# Reading a nanobody interface with the copper chaperone CopZ

Our target was a protein from Gelidibacter annotated as the copper chaperone CopZ, possibly a single domain of it. The site was made mostly of loops, where acidic residues lay beside a hydrophobic patch, with strands and a helix at its edges.

The target sequence: MTFISENIIPGNYGKKFTTDVDEASEQAKLEAAIMDVEGVKDVVFEKDVFPLVFTVYTNQVVDITDLQNKALELGFHVIAKEPFFPLF

The starting nanobody: QVQLVESGGGLVQAGGSLRLSCAASGSIDIIKVVGWYRQAPGKQRELVAAINLRGGTYYADSVKGRFTISRGNAKNTVYLQMNSLSVEDTAVYYCAAMLKIDFFYFQSEESWDYWGQGTQVTVSS

Every structure and binding outcome here came from a model that predicts structures, and none was measured. Residues are numbered sequentially along each chain, without an antibody scheme. Each round mutated the best design so far, which we will call the working design, and was judged against it.

## 1. Positions 56 and 101

We begin with two mutations, G to D at position 56 in CDR2 and I to R at position 101 in CDR3. G56 had grazed the target loop from K47 to F50, while I101 had rested against target D22 and F50.

The pair was predicted to bind more weakly and was dropped. The model could not place it reliably, leaving no new contacts to read. Aspartate may have been repelled by target D48, or arginine may have suited F50 poorly.

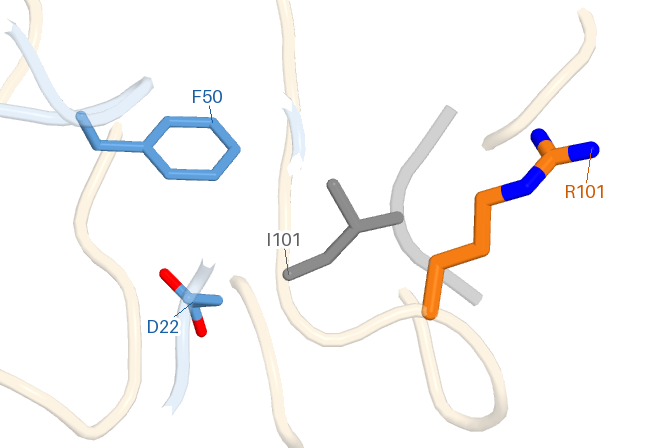
I to R at position 101, overlaid on the earlier pose, with the old side chain gray, the new one orange and target D22 and F50 blue. In every panel, a dashed line is a polar contact in that particular model; the discussion ignores those that don't recur across predictions.

## 2. Position 58

Next came Y to D at position 58, where the CDR2 tyrosine had only brushed target F50.

The modelled interface deteriorated, and the binder's placement became uncertain. Even a light contact may have helped shelter F50, something a small charged group would do badly. Y58 stayed.

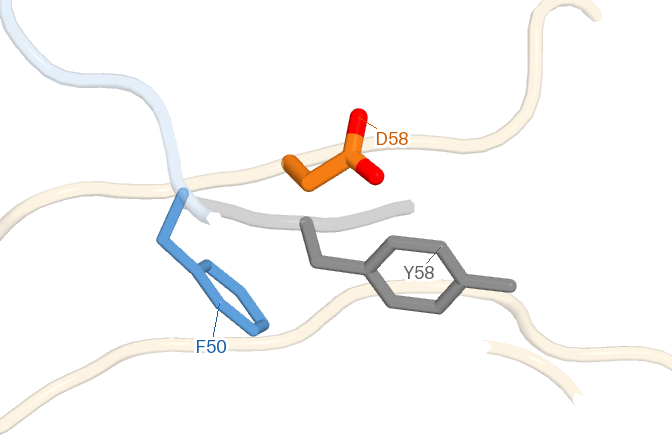
Y to D at position 58, beside target F50.

## 3. Positions 56 and 103

This round combined G to T at position 56 with F to Y at position 103. The glycine had skimmed the target's K47 to F50 loop, and F103 in CDR3 had lain across target T18, T19, D20, P51 and I79.

The result was a predicted loss with no dependable pose, so neither was kept. Threonine could have strained a turn that needed glycine, or the tyrosine hydroxyl could have lacked room.

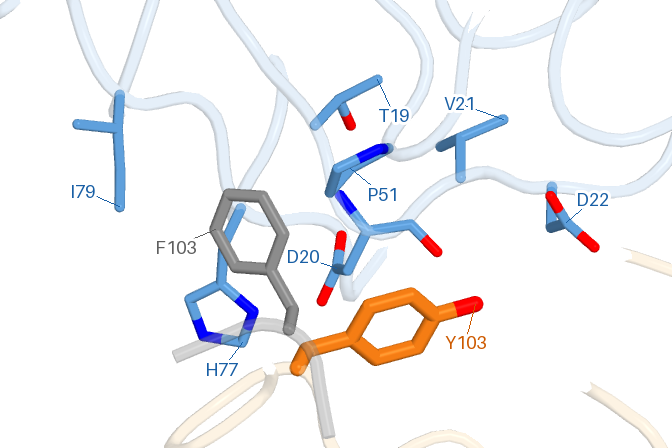
F to Y at position 103, overlaid on the earlier pose, near target T19, D20, P51 and I79.

## 4. Positions 57 and 106

Now consider T to S at position 57 with F to Y at position 106. The backbone of T57 in CDR2 had hydrogen-bonded to the backbones of target D48 and F50. F106 in CDR3 had leaned on target F50 and P51.

Predicted binding weakened, no clear arrangement emerged, and the pair was set aside. Since serine can make the same backbone bonds, suspicion fell more naturally on the new hydroxyl at 106, although the round could not separate them.

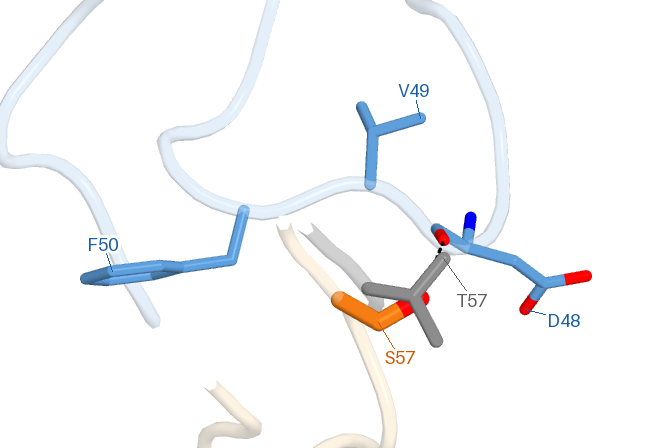
T to S at position 57, alongside target D48, V49 and F50.

## 5. Position 104

Here the mutation was F to E at position 104, a CDR3 residue whose ring had touched target I79.

The variant was predicted to bind more tightly and became the working design. E104 still met I79, while binder R54 gained a hydrogen bond to the backbone of target D22 and binder F103 reached target H77. Perhaps the position was partly exposed, so that glutamate's carbons could meet I79 while its charge stayed in water.

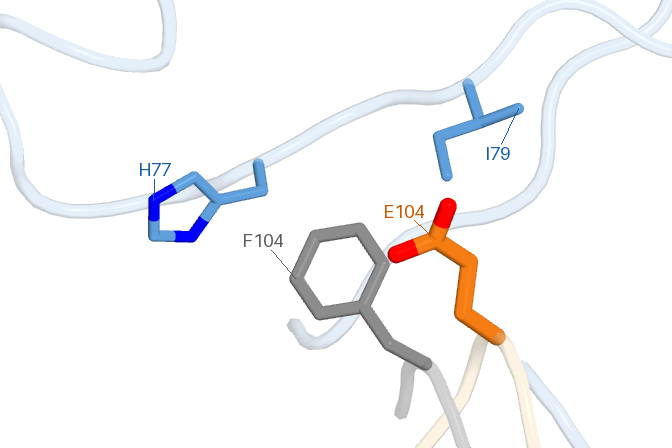
F to E at position 104, with target H77 and I79.

## 6. Position 106

With F to H at position 106, one ring replaced another at the spot where phenylalanine had covered target F50 and P51.

A large predicted loss followed, and F106 was retained. The model found no trustworthy placement. Histidine is smaller and more polar, which probably made it a poor partner for two hydrophobic rings.

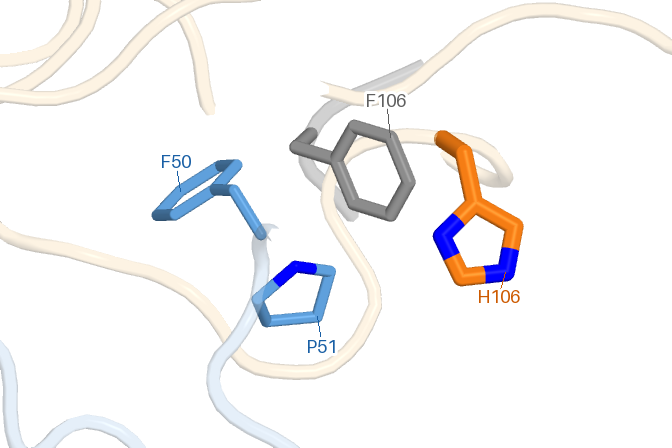
F to H at position 106, facing target F50 and P51.

## 7. Position 54

Back in CDR2, we come to R to I at position 54. The arginine had formed a salt bridge with target D22, pressed against D22 and L52, and hydrogen-bonded to the target backbone at D22, K47 and V49.

This variant was predicted to bind more weakly and was discarded. Its pose was unresolved, but an isoleucine side chain has neither charge nor hydrogen-bond donors, which plausibly explained the loss.

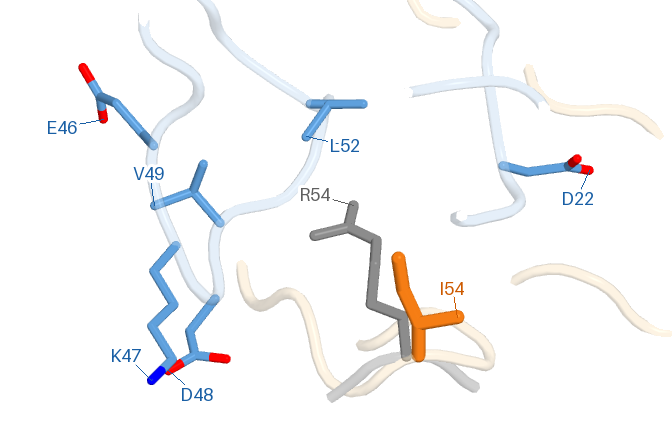
R to I at position 54, among target D22, K47, V49 and L52.

## 8. Position 103

Then came F to P at position 103. In the working design, this phenylalanine had spanned target T18, T19, D20, P51, H77 and I79.

The modelled interface improved greatly, and the proline was carried forward. It kept T18, T19, D20 and P51 but let go of H77 and I79. Binder A50 now met target F50, yet binder N52 lost its hydrogen bond to target D22, R54 its salt bridge, and T57 its side-chain bond to target D48.

Those contacts alone hardly explained the gain. One possibility is that proline, by restricting the backbone, held CDR3 in a shape that fitted the site.

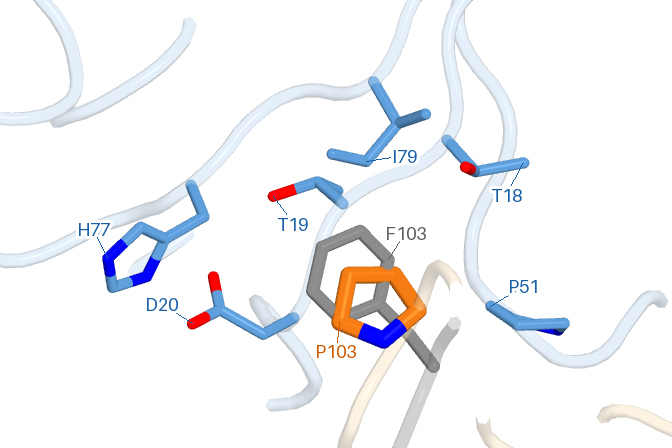
F to P at position 103, with target T18, T19, D20, P51, H77 and I79.

## 9. Positions 33 and 50

This round paired V to Y at position 33 in CDR1 with A to R at position 50 in CDR2. Both small binder residues had sat against target F50.

Predicted binding fell sharply, and both mutations were rejected. With no credible pose to inspect, we can only infer that one or both larger side chains crowded the space for the target's ring.

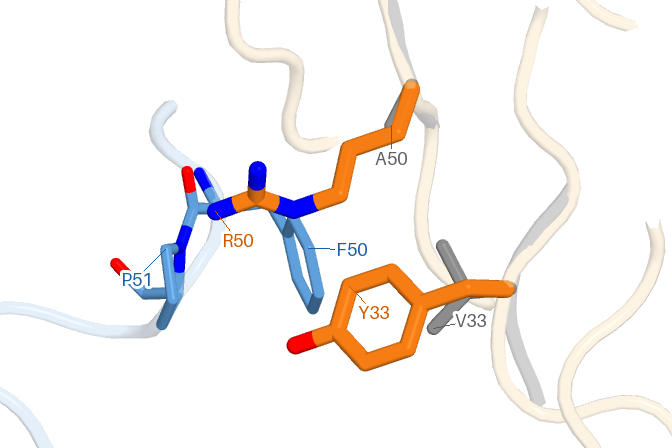
V to Y at position 33 and A to R at position 50, overlaid on the earlier pose, near target F50 and P51.

## 10. Positions 104 and 106

Two CDR3 mutations followed, E to P at position 104 and F to S at position 106. The glutamate had contacted target I79, and the phenylalanine target F50 and P51.

The modelled interface deteriorated badly, with no settled pose, and the working design stood. Serine probably left the hydrophobic patch uncovered, though a second consecutive proline might also have distorted the loop.

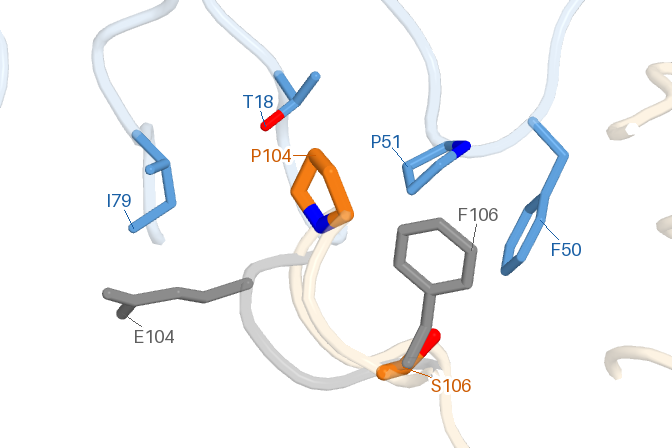
E to P at position 104 and F to S at position 106, overlaid on the earlier pose, with target T18, F50, P51 and I79.

## 11. Positions 98 and 104

Still in CDR3, M to V at position 98 came with E to V at position 104. M98 had made glancing contact with target F50, and E104 had lain against target I79.

The pair was predicted to bind much more weakly and went no further. It could not be positioned with any certainty. Valine branches close to the backbone, so either mutation might have reshaped the loop.

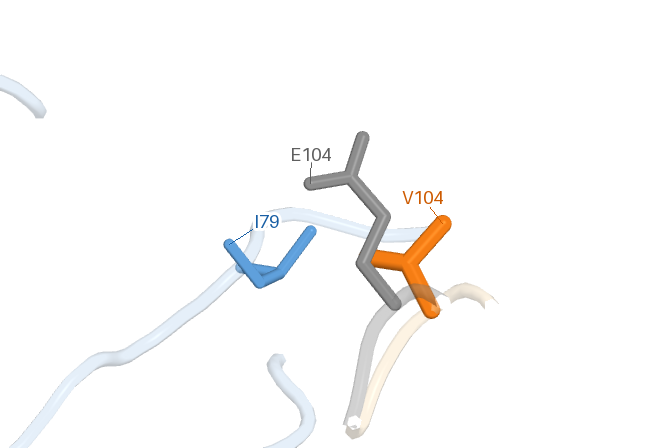
E to V at position 104, next to target I79.

## 12. Position 104

The glutamate beside target I79 was then changed alone, by E to Y at position 104.

This brought a predicted loss, so E104 remained. Tyrosine still touched I79, and the contacts offered no explanation. Both phenylalanine and tyrosine had now trailed glutamate, suggesting that charge or flexibility mattered more here than aromatic surface.

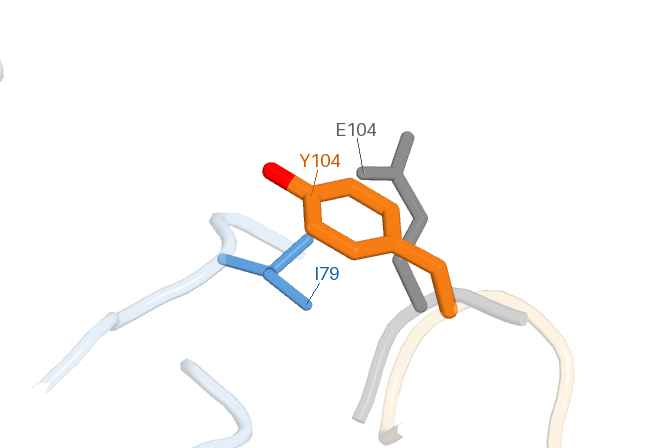
E to Y at position 104, next to target I79.

## 13. Position 103

Its neighbor came next, with P to L at position 103. The proline had nestled against target T18, T19, D20 and P51.

The leucine variant was predicted to bind more weakly and was not adopted. It lost D20 and picked up target H77 and I79, both of which phenylalanine had also reached. Wider reach again failed to pay, consistent with the idea that proline's contribution was loop shape.

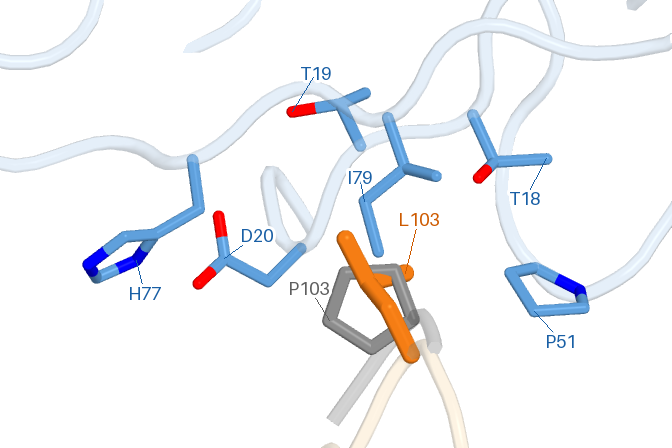
P to L at position 103, with target T18, T19, D20, P51, H77 and I79.

## 14. Position 106

The mutation F to T at position 106 put a short, branched residue where the ring had met target F50 and P51.

The predicted loss was large, and no reliable complex emerged, so phenylalanine stayed. Like histidine, threonine probably offered too little nonpolar surface for this patch.

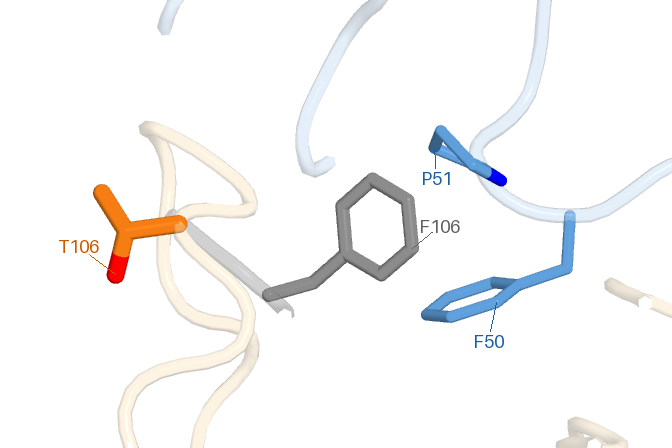
F to T at position 106, facing target F50 and P51.

## 15. Position 50

Now take A to L at position 50. The binder's alanine had touched target F50 with just a methyl group.

The modelled interface deteriorated markedly, and alanine was kept. Leucine still contacted F50, but binder P103 lost target T18 and binder E104 lost target I79. The added bulk seems to have shifted the target away from CDR3, showing how a local change can cost contacts elsewhere.

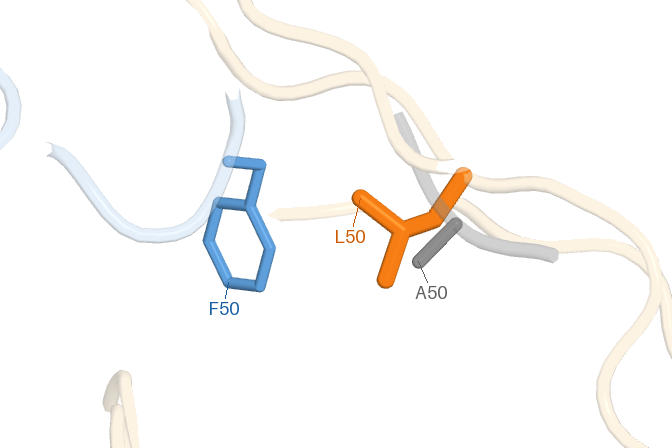
A to L at binder position 50, against target F50.

## 16. Position 58

This round made Y to W at position 58. By now the tyrosine had settled more fully against target F50.

Predicted binding was essentially unchanged, and the working design kept Y58. Tryptophan made the same contact, so the position appeared to accept either aromatic ring, whereas aspartate had fared worse.

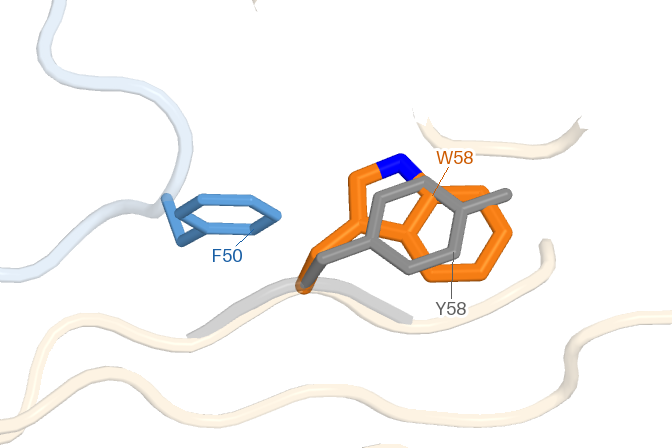
Y to W at position 58, beside target F50.

## 17. Positions 52 and 57

Two CDR2 mutations arrived together, N to S at position 52 and T to S at position 57. N52 had rested on target F50, and T57 had paired its backbone with those of target D48 and F50.

The outcome was a predicted gain, and both serines entered the working design. S52 hydrogen-bonded to target D22, and S57 preserved the backbone pairing. The backbone of binder R54 also gained a bond to D22, while binder A50 lost touch with target F50. A better fit around D22 was a plausible cause, but neither mutation was tested alone.

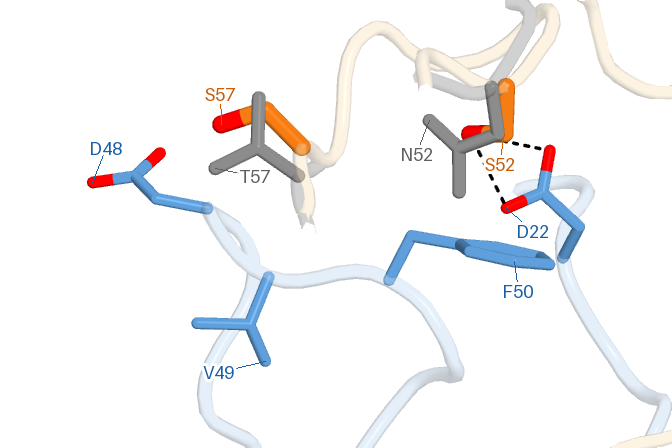
N to S at position 52 and T to S at position 57, with target D22, D48, V49 and F50.

## 18. Positions 56 and 106

Here G to Y at position 56 accompanied F to M at position 106. The glycine had sat at the fringe of the target's K47 to F50 loop, and the phenylalanine against target F50 and P51.

The variant was predicted to bind far more weakly, lacked a convincing pose and was dropped. Tyrosine may have crowded the target loop, or flexible methionine may have been a poor substitute for a flat ring.

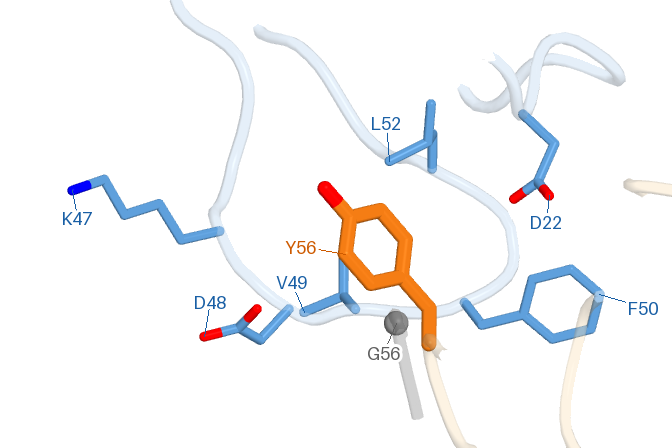
G to Y at position 56, near target K47, D48, V49 and F50.

## What this target wants from a binder

The best design overall was the one from round 17: QVQLVESGGGLVQAGGSLRLSCAASGSIDIIKVVGWYRQAPGKQRELVAAISLRGGSYYADSVKGRFTISRGNAKNTVYLQMNSLSVEDTAVYYCAAMLKIDPEYFQSEESWDYWGQGTQVTVSS

It carried N to S at position 52, T to S at position 57, F to P at position 103 and F to E at position 104. It was predicted to bind far more tightly than the start, and its interface was modelled with confidence.

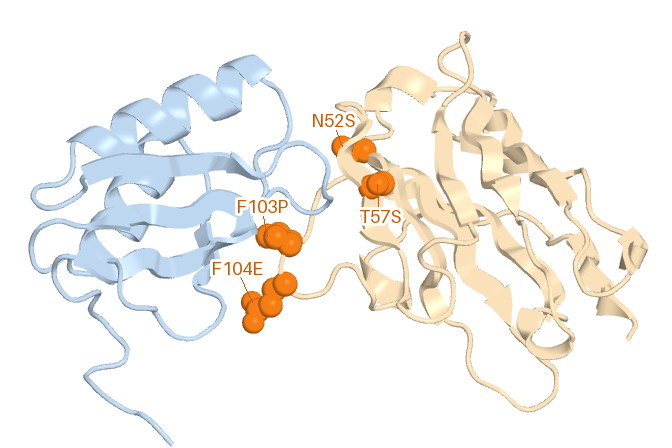
The whole final complex, with the target pale blue, the binder pale orange and the side chains that differ from the start as orange spheres.

Above all, the predictions favored a hydrophobic cradle for target F50, built from binder V33, Y58, I101 and F106. Position 106, which also covered target P51, did best with phenylalanine, and position 58 accepted tyrosine or tryptophan. Nearby, binder position 50 did best when small.

Around target D22, they favored hydrogen-bonding partners, namely S52 and R54. In the final model that arginine also bonded to target Q27, although it lay close to the like charge of target K47. Position 57 held target D48 and F50 through its backbone. In CDR3, the preference was for proline at 103, against target T18 to D20 and P51, and for glutamate at 104 beside target I79.

The predictions argued against smaller polar residues at 106, bulk at 50, aspartate at 58, isoleucine at 54, larger hydrophobic residues at 103 and aromatic rings at 104. Replacing binder V33, G56, M98 or I101 also accompanied predicted losses, but always alongside another mutation, so the case for keeping them was less certain.